Mutating a nanobody against a YgiT-type zinc finger protein

The surface that this nanobody covers on its target, a bacterial YgiT-type zinc finger domain-containing protein, is made of strands and their neighbouring loops. The strands present valine and alanine side chains along with a few charged groups, while the loops add a mixture of glycines and polar and nonpolar residues.

The target sequence is: MKITKSHNLCPLCGGTKKKGKTIFAVDLGFGVVVVREVPATVCSQCGADWIGDSVAKKLEKIVEEARKRHNLVEVMSLSK

The starting nanobody sequence is: QVQLQESGGGLVQAGGSLRLSCAASRSIDSIFLMNWYRQPPGMQRELVATILDDGKTYYADSVKGRFTISRDRARNTVYLQMNSLKPEDTGVYYCNALLIDRPNPELYEYWGQGTQVTVSS

Residues are numbered sequentially along each chain, not by an antibody scheme. Every structure described here, and every gain, loss or tie in binding, is computed rather than measured.

In the starting complex, the nanobody's CDR1 loop lies against target Ala25, Val32 and Val34. CDR2 covers target Asp27 and the loop after it, and framework Leu47 meets target Leu72 and Val73. CDR3 reaches from target Ile23 and Arg36 to the loop around Cys46. Each candidate is made from the best design so far, called the parent, and compared with it.

The first candidate is D53N/K56S/Y59L, and its predicted affinity for the target is higher than the parent's. All three mutations lie in CDR2. Binder Lys56 forms a salt bridge with target Asp27, whereas serine only grazes it. Position 53 has no steady contact before or after, and position 59 stays at the fringe of target Leu72. These contacts do not explain the gain, and no single mutation can be credited, but the salt bridge appears dispensable in this combination. The candidate becomes the parent.

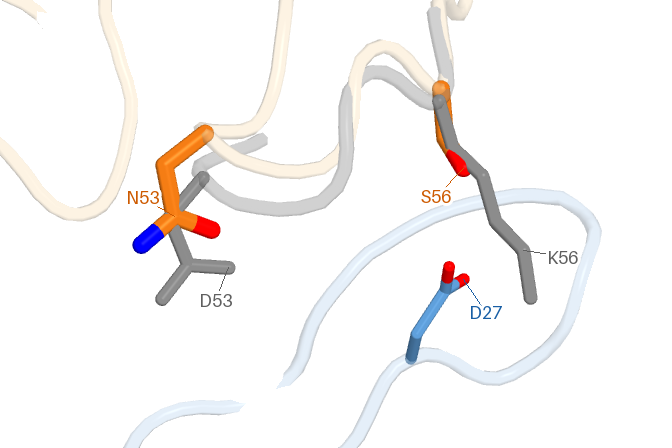
K56S and D53N are shown with target Asp27, with old side chains in gray, new ones in orange and target residues in blue. Each close-up shows one of several predicted models, with close polar atoms joined by dashes; a bond that most other predictions lack is treated as absent in the text.

F32Y/Y58L/I100R is likely to be highly detrimental to binding relative to the parent. In the parent, Phe32 of CDR1 rests on target Ala25 and Val32, and Ile100 of CDR3 on target Ile23. Tyr58 of CDR2 hydrogen-bonds to target Asp27 and lies along Gly29, Phe30 and Gly31. The candidate cannot be placed reliably on the target, so its contacts are unknown. Leucine cannot make the hydrogen bond, and the other two mutations bring polar groups to nonpolar contacts, so any of the three could contribute.

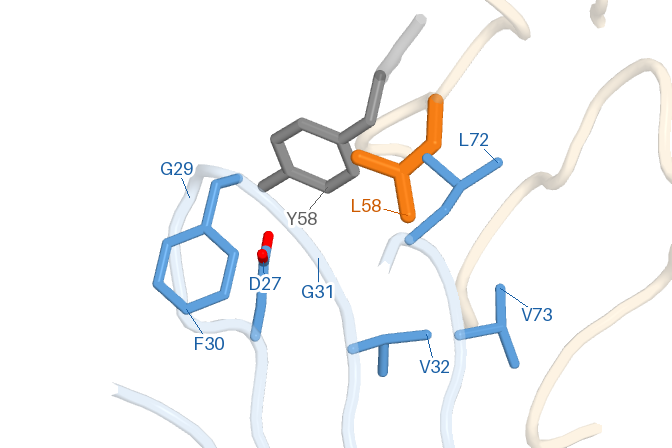
Y58L is shown with target Asp27, Gly29, Phe30, Gly31 and nearby residues.

For E106R, the prediction amounts to a large setback. Glu106 of CDR3 only brushes target Ile23 in the parent, and the arginine variant has no dependable bound model. So light a contact does not account for the loss. One possibility is electrostatic: the mutation reverses a charge in a loop that lies near the positive Arg36 of the target.

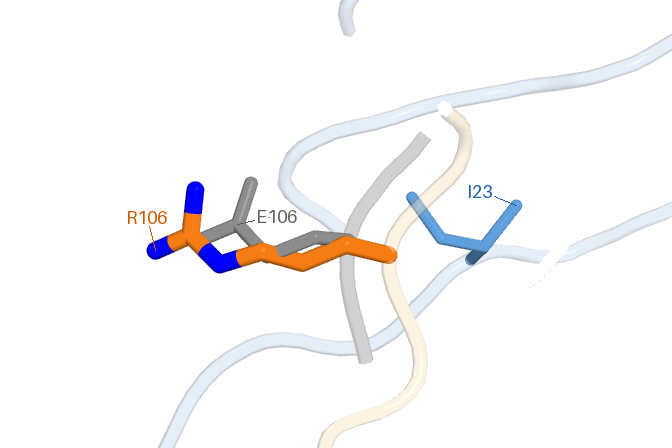
E106R is shown with target Ile23.

If L107N is made, the parent is expected to remain by far the better binder. Leu107 of CDR3 sits against target Val34 and Arg36, both on a strand, and no clear binding mode emerges with asparagine. Leucine suits both a valine and the hydrocarbon stem of an arginine. Asparagine is not much smaller but is polar, which suggests that this contact depends on nonpolar character.

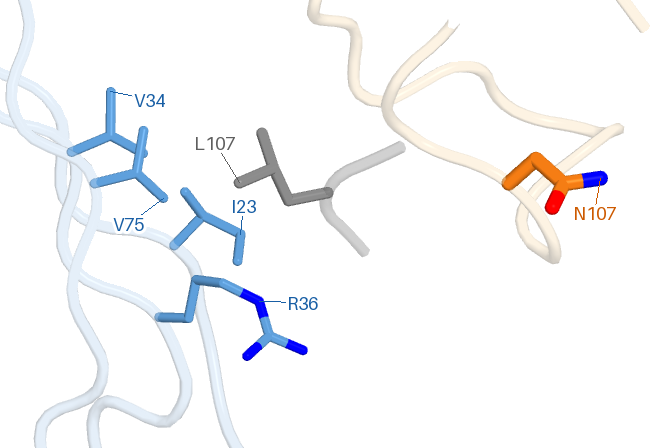
L107N is shown with target Ile23, Val34, Arg36 and Val75.

With L107Y, computed affinity is greatly diminished versus the parent. Tyrosine offers target Val34 and Arg36 a broad ring in place of the leucine, yet the candidate's position on the target is unresolved. Read alongside the asparagine result, this suggests that the site selects for size and shape as well as low polarity.

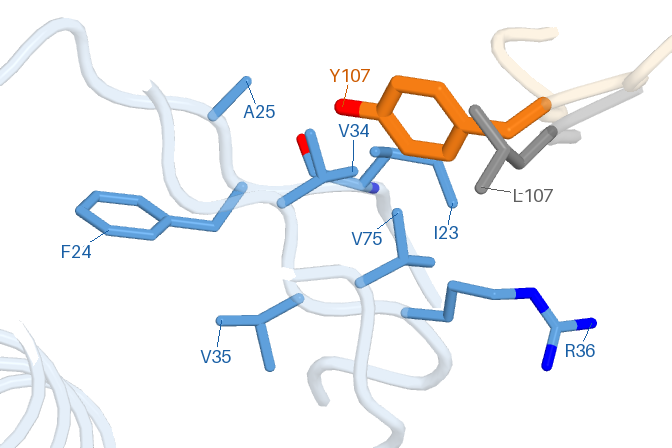
L107Y is shown among target residues including Ile23, Val34 and Arg36.

The affinity estimate for L59Y/P103Y/E106R is a steep decline from the parent. Pro103 of CDR3 lies against the target loop of Ser44, Gln45 and Cys46, while binder Leu59 and Glu106 make only marginal contacts. The new contacts cannot be assigned. Because E106R alone causes a large predicted loss, this candidate says little about either tyrosine.

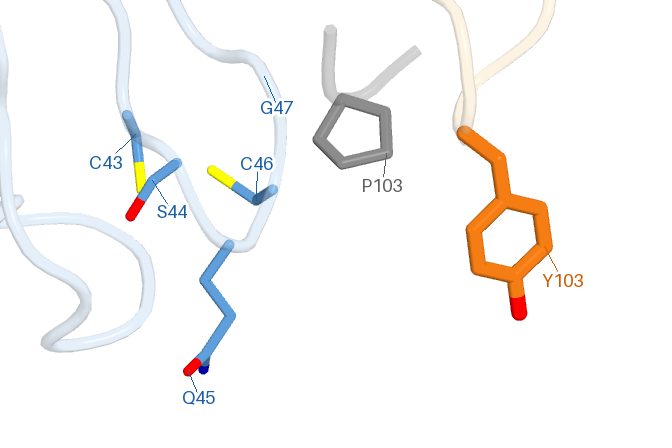
P103Y is shown with the target segment from Cys43 to Gly47.

The F32V variant's predicted affinity is far lower than that of the parent. The ring of binder Phe32 covers the small side chains of target Ala25 and Val32, and the valine variant yields no trustworthy complex. Valine is also hydrophobic, so the likely problem is reach: a short, branched side chain may leave this low patch of strand surface uncovered.

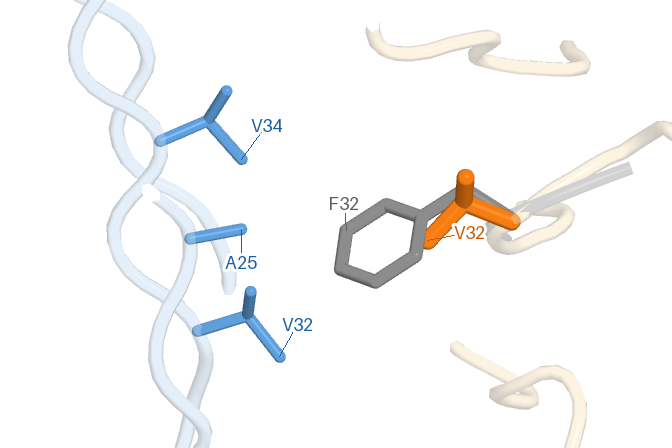
F32V is shown with target Ala25, Val32 and Val34.

T50L is predicted to be roughly neutral for binding relative to the parent. Thr50 of CDR2 contacts target Val73, and leucine keeps that contact while extending to Leu72. There seems to be room for a larger nonpolar group, but the added contact brings no clear benefit. The parent keeps threonine.

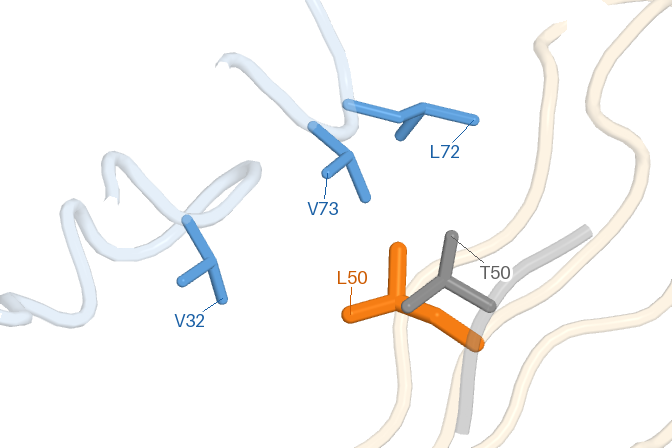
T50L is shown with target Val32, Leu72 and Val73.

In sum, L52A is a major predicted setback. Leu52 of CDR2 fits against target Asp27 and Val32, and with alanine the nanobody has no well-defined placement. Trimming the side chain to a methyl group probably removes packing that the interface needs across these strand residues.

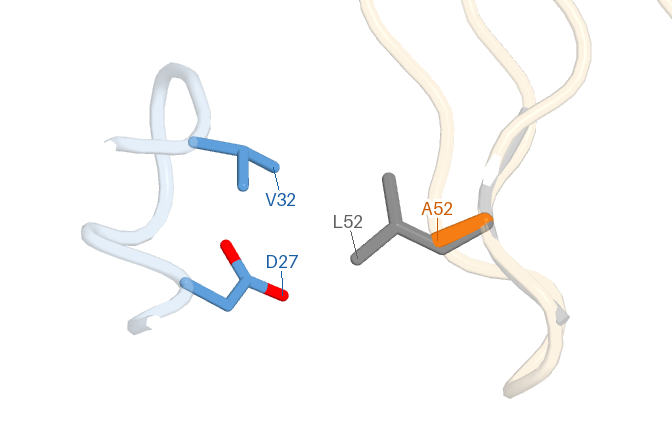
L52A is shown with target Asp27 and Val32.

If P103V goes ahead, the parent is expected to be outperformed as a binder. Proline touches target Ser44, Gln45 and Cys46, whereas valine retains only Cys46, but other CDR3 contacts change too. Binder Arg102 moves its hydrogen bond from the backbone of target Gly47 to that of Ile23. Binder Pro105 gains contact with target Lys21, and binder Glu106 forms a salt bridge with target Arg36.

Proline restricts the backbone, so replacing it plausibly lets the loop settle more favorably. The new salt bridge also fits the electrostatic reading of E106R. This candidate becomes the parent.

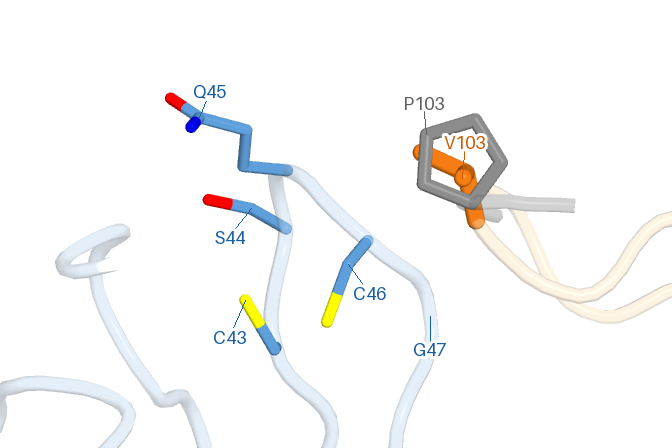
P103V is shown with target Cys43, Ser44, Gln45, Cys46 and Gly47.

With T50I/S56K/L107Q, modelled affinity falls far below that of the new parent. Binder Thr50 meets target Val73, Ser56 skims target Asp27, and Leu107 rests on target Val34 and Arg36. No reliable structure shows what replaces these contacts. Glutamine at 107 is a reasonable suspect, given the result with asparagine, but its effect is not separated from the other two.

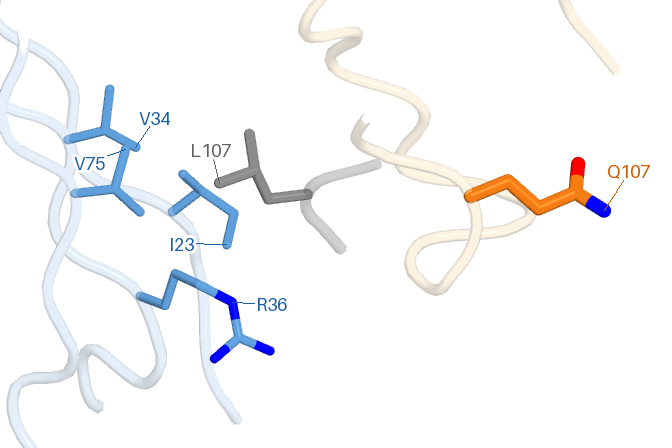
L107Q is shown with target Ile23, Val34, Arg36 and Val75.

The affinity estimate for L59F shows no real departure from the parent. Leucine and phenylalanine at this CDR2 position both make only glancing contact with target Leu72, so the ring probably has little to engage. Leu59 stays.

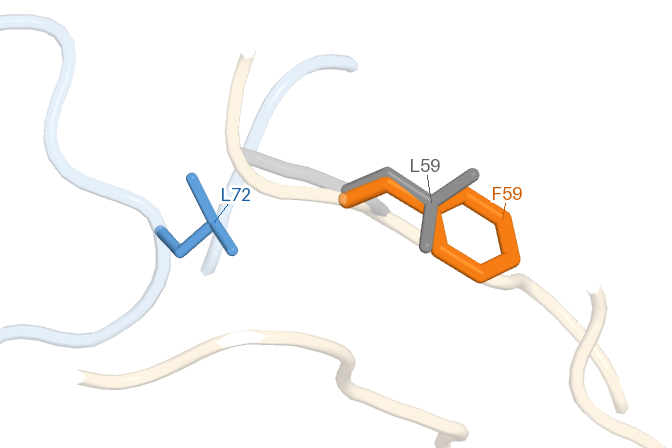
L59F is shown with target Leu72.

Compared with the parent, F32L/T50M/V103S has much lower predicted affinity. The mutations alter a contact in each CDR: Phe32 with target Ala25 and Val32, Thr50 with target Val73, and Val103 with target Cys46. The resulting binding mode is uncertain. A cost from losing the ring at 32 would agree with F32V, although methionine and serine may also contribute.

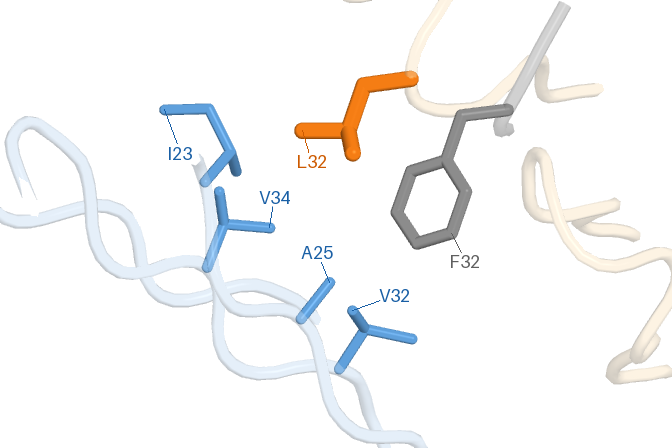
F32L is shown with target Ile23, Ala25, Val32 and Val34.

Y58H/L59V/I100T is expected to be strongly detrimental relative to the parent. Here binder Tyr58 touches target Leu72 as well as Asp27 and the Gly29 to Gly31 loop, while binder Leu59 is peripheral and Ile100 meets target Ile23. The candidate gives no convincing complex. The smaller histidine may fail to span both the hydrogen bond and the glycine-rich surface, and threonine offers Ile23 less nonpolar area. Neither explanation is tested alone.

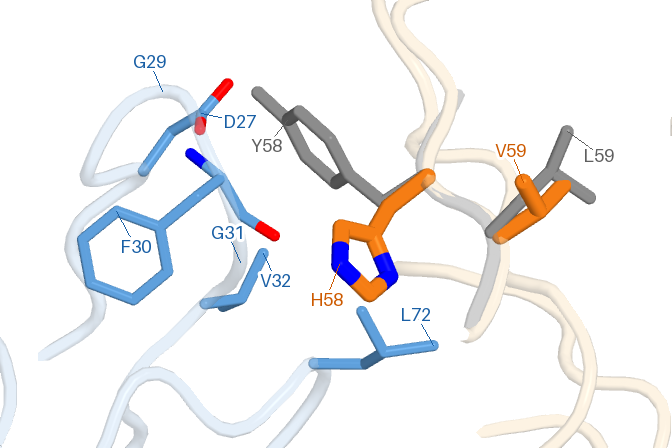
Y58H and L59V are shown with target Asp27, Gly29 to Val32, and Leu72.

For L59Y/V103P/E109N, the computed result is a large setback. Binder Val103 contacts target Cys46, Leu59 hardly reaches target Leu72, and Glu109 of CDR3 has no steady partner. The candidate's own contacts are undetermined. Restoring proline may undo the CDR3 rearrangement, but both Pro103 and Tyr59 occur in the starting complex, so the contacts do not fully explain the loss. An indirect effect of E109N is possible.

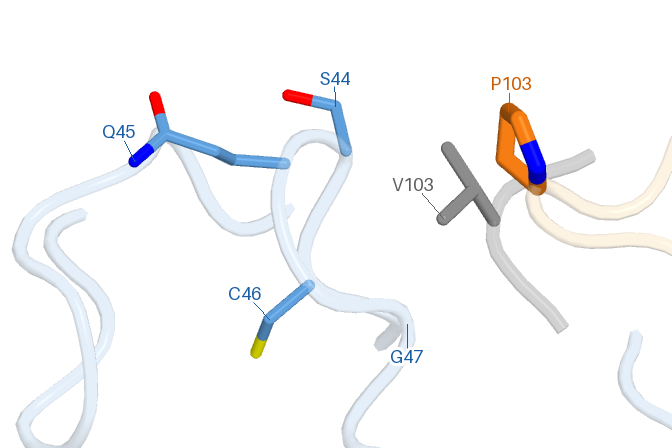
V103P is shown with target Ser44, Gln45, Cys46 and Gly47.

If F32L/N35A/D54Y is introduced, the parent is predicted to be much the better binder. Asp54 of CDR2 sits near the like charge of target Asp27, and Asn35 of CDR1 lightly touches target Val73. Removing that repulsion might seem helpful, but the candidate also gives up the Phe32 ring on target Ala25 and Val32, and it cannot be positioned with confidence. The effect of D54Y itself remains unknown.

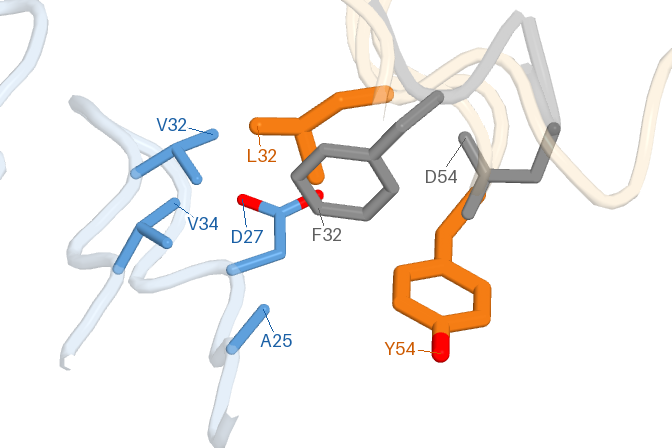
F32L and D54Y are shown with target Ala25, Asp27, Val32 and Val34.

With F32D/L52M/R102F, predicted affinity is sharply diminished versus the parent. Aspartate puts a charge where binder Phe32 covers nonpolar target residues, and methionine reshapes the side chain facing target Asp27 and Val32. A phenylalanine side chain cannot donate a hydrogen bond such as Arg102 makes to the backbone of target Ile23. With no dependable model of the complex, all three remain possible causes.

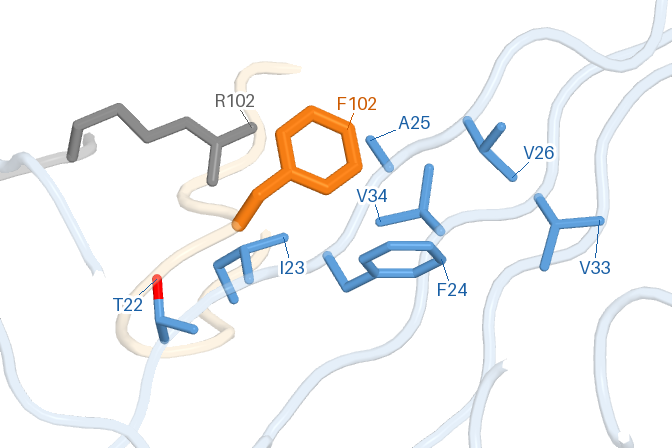
R102F is shown with target Thr22 to Val26, Val33 and Val34.

The best design overall is D53N/K56S/Y59L/P103V. It is predicted to bind far better than the starting nanobody, and its interface is modelled with confidence.

Its sequence is: QVQLQESGGGLVQAGGSLRLSCAASRSIDSIFLMNWYRQPPGMQRELVATILNDGSTYLADSVKGRFTISRDRARNTVYLQMNSLKPEDTGVYYCNALLIDRVNPELYEYWGQGTQVTVSS

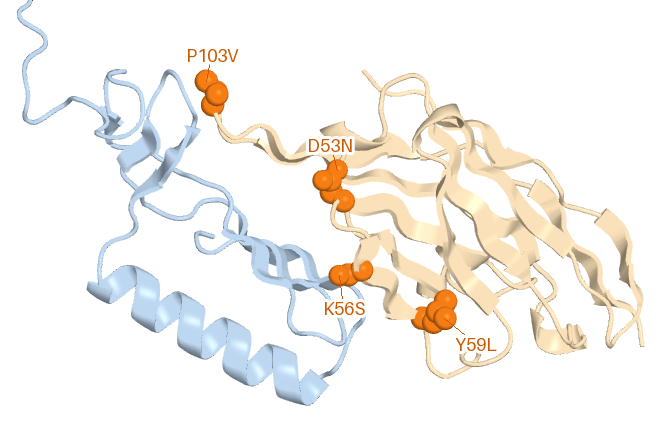
The final complex is shown with the target in pale blue, the binder in pale orange and the side chains that differ from the start as orange spheres.

The predictions favor a binder that covers the target's strands with well-fitted hydrophobic side chains. The clearest cases are phenylalanine at 32 over target Ala25 and Val32, leucine at 52 against target Asp27 and Val32, and leucine at 107 against target Val34 and Arg36. Binder Tyr58, with its ring and hydrogen bond, and nonpolar Ile100 also appear worth keeping, although that evidence comes only from combined mutations.

In CDR3, the predictions favor valine over proline at 103, with Arg102 bonding to the target backbone and an acidic residue at 106 facing target Arg36. In CDR2, they favor Asn53, Ser56 and Leu59 as a set, and tolerate leucine at 50 or phenylalanine at 59 without gain. They argue against shrinking binder residues 32 or 52, placing a polar or bulky aromatic group at 107, and reversing the charge at 106.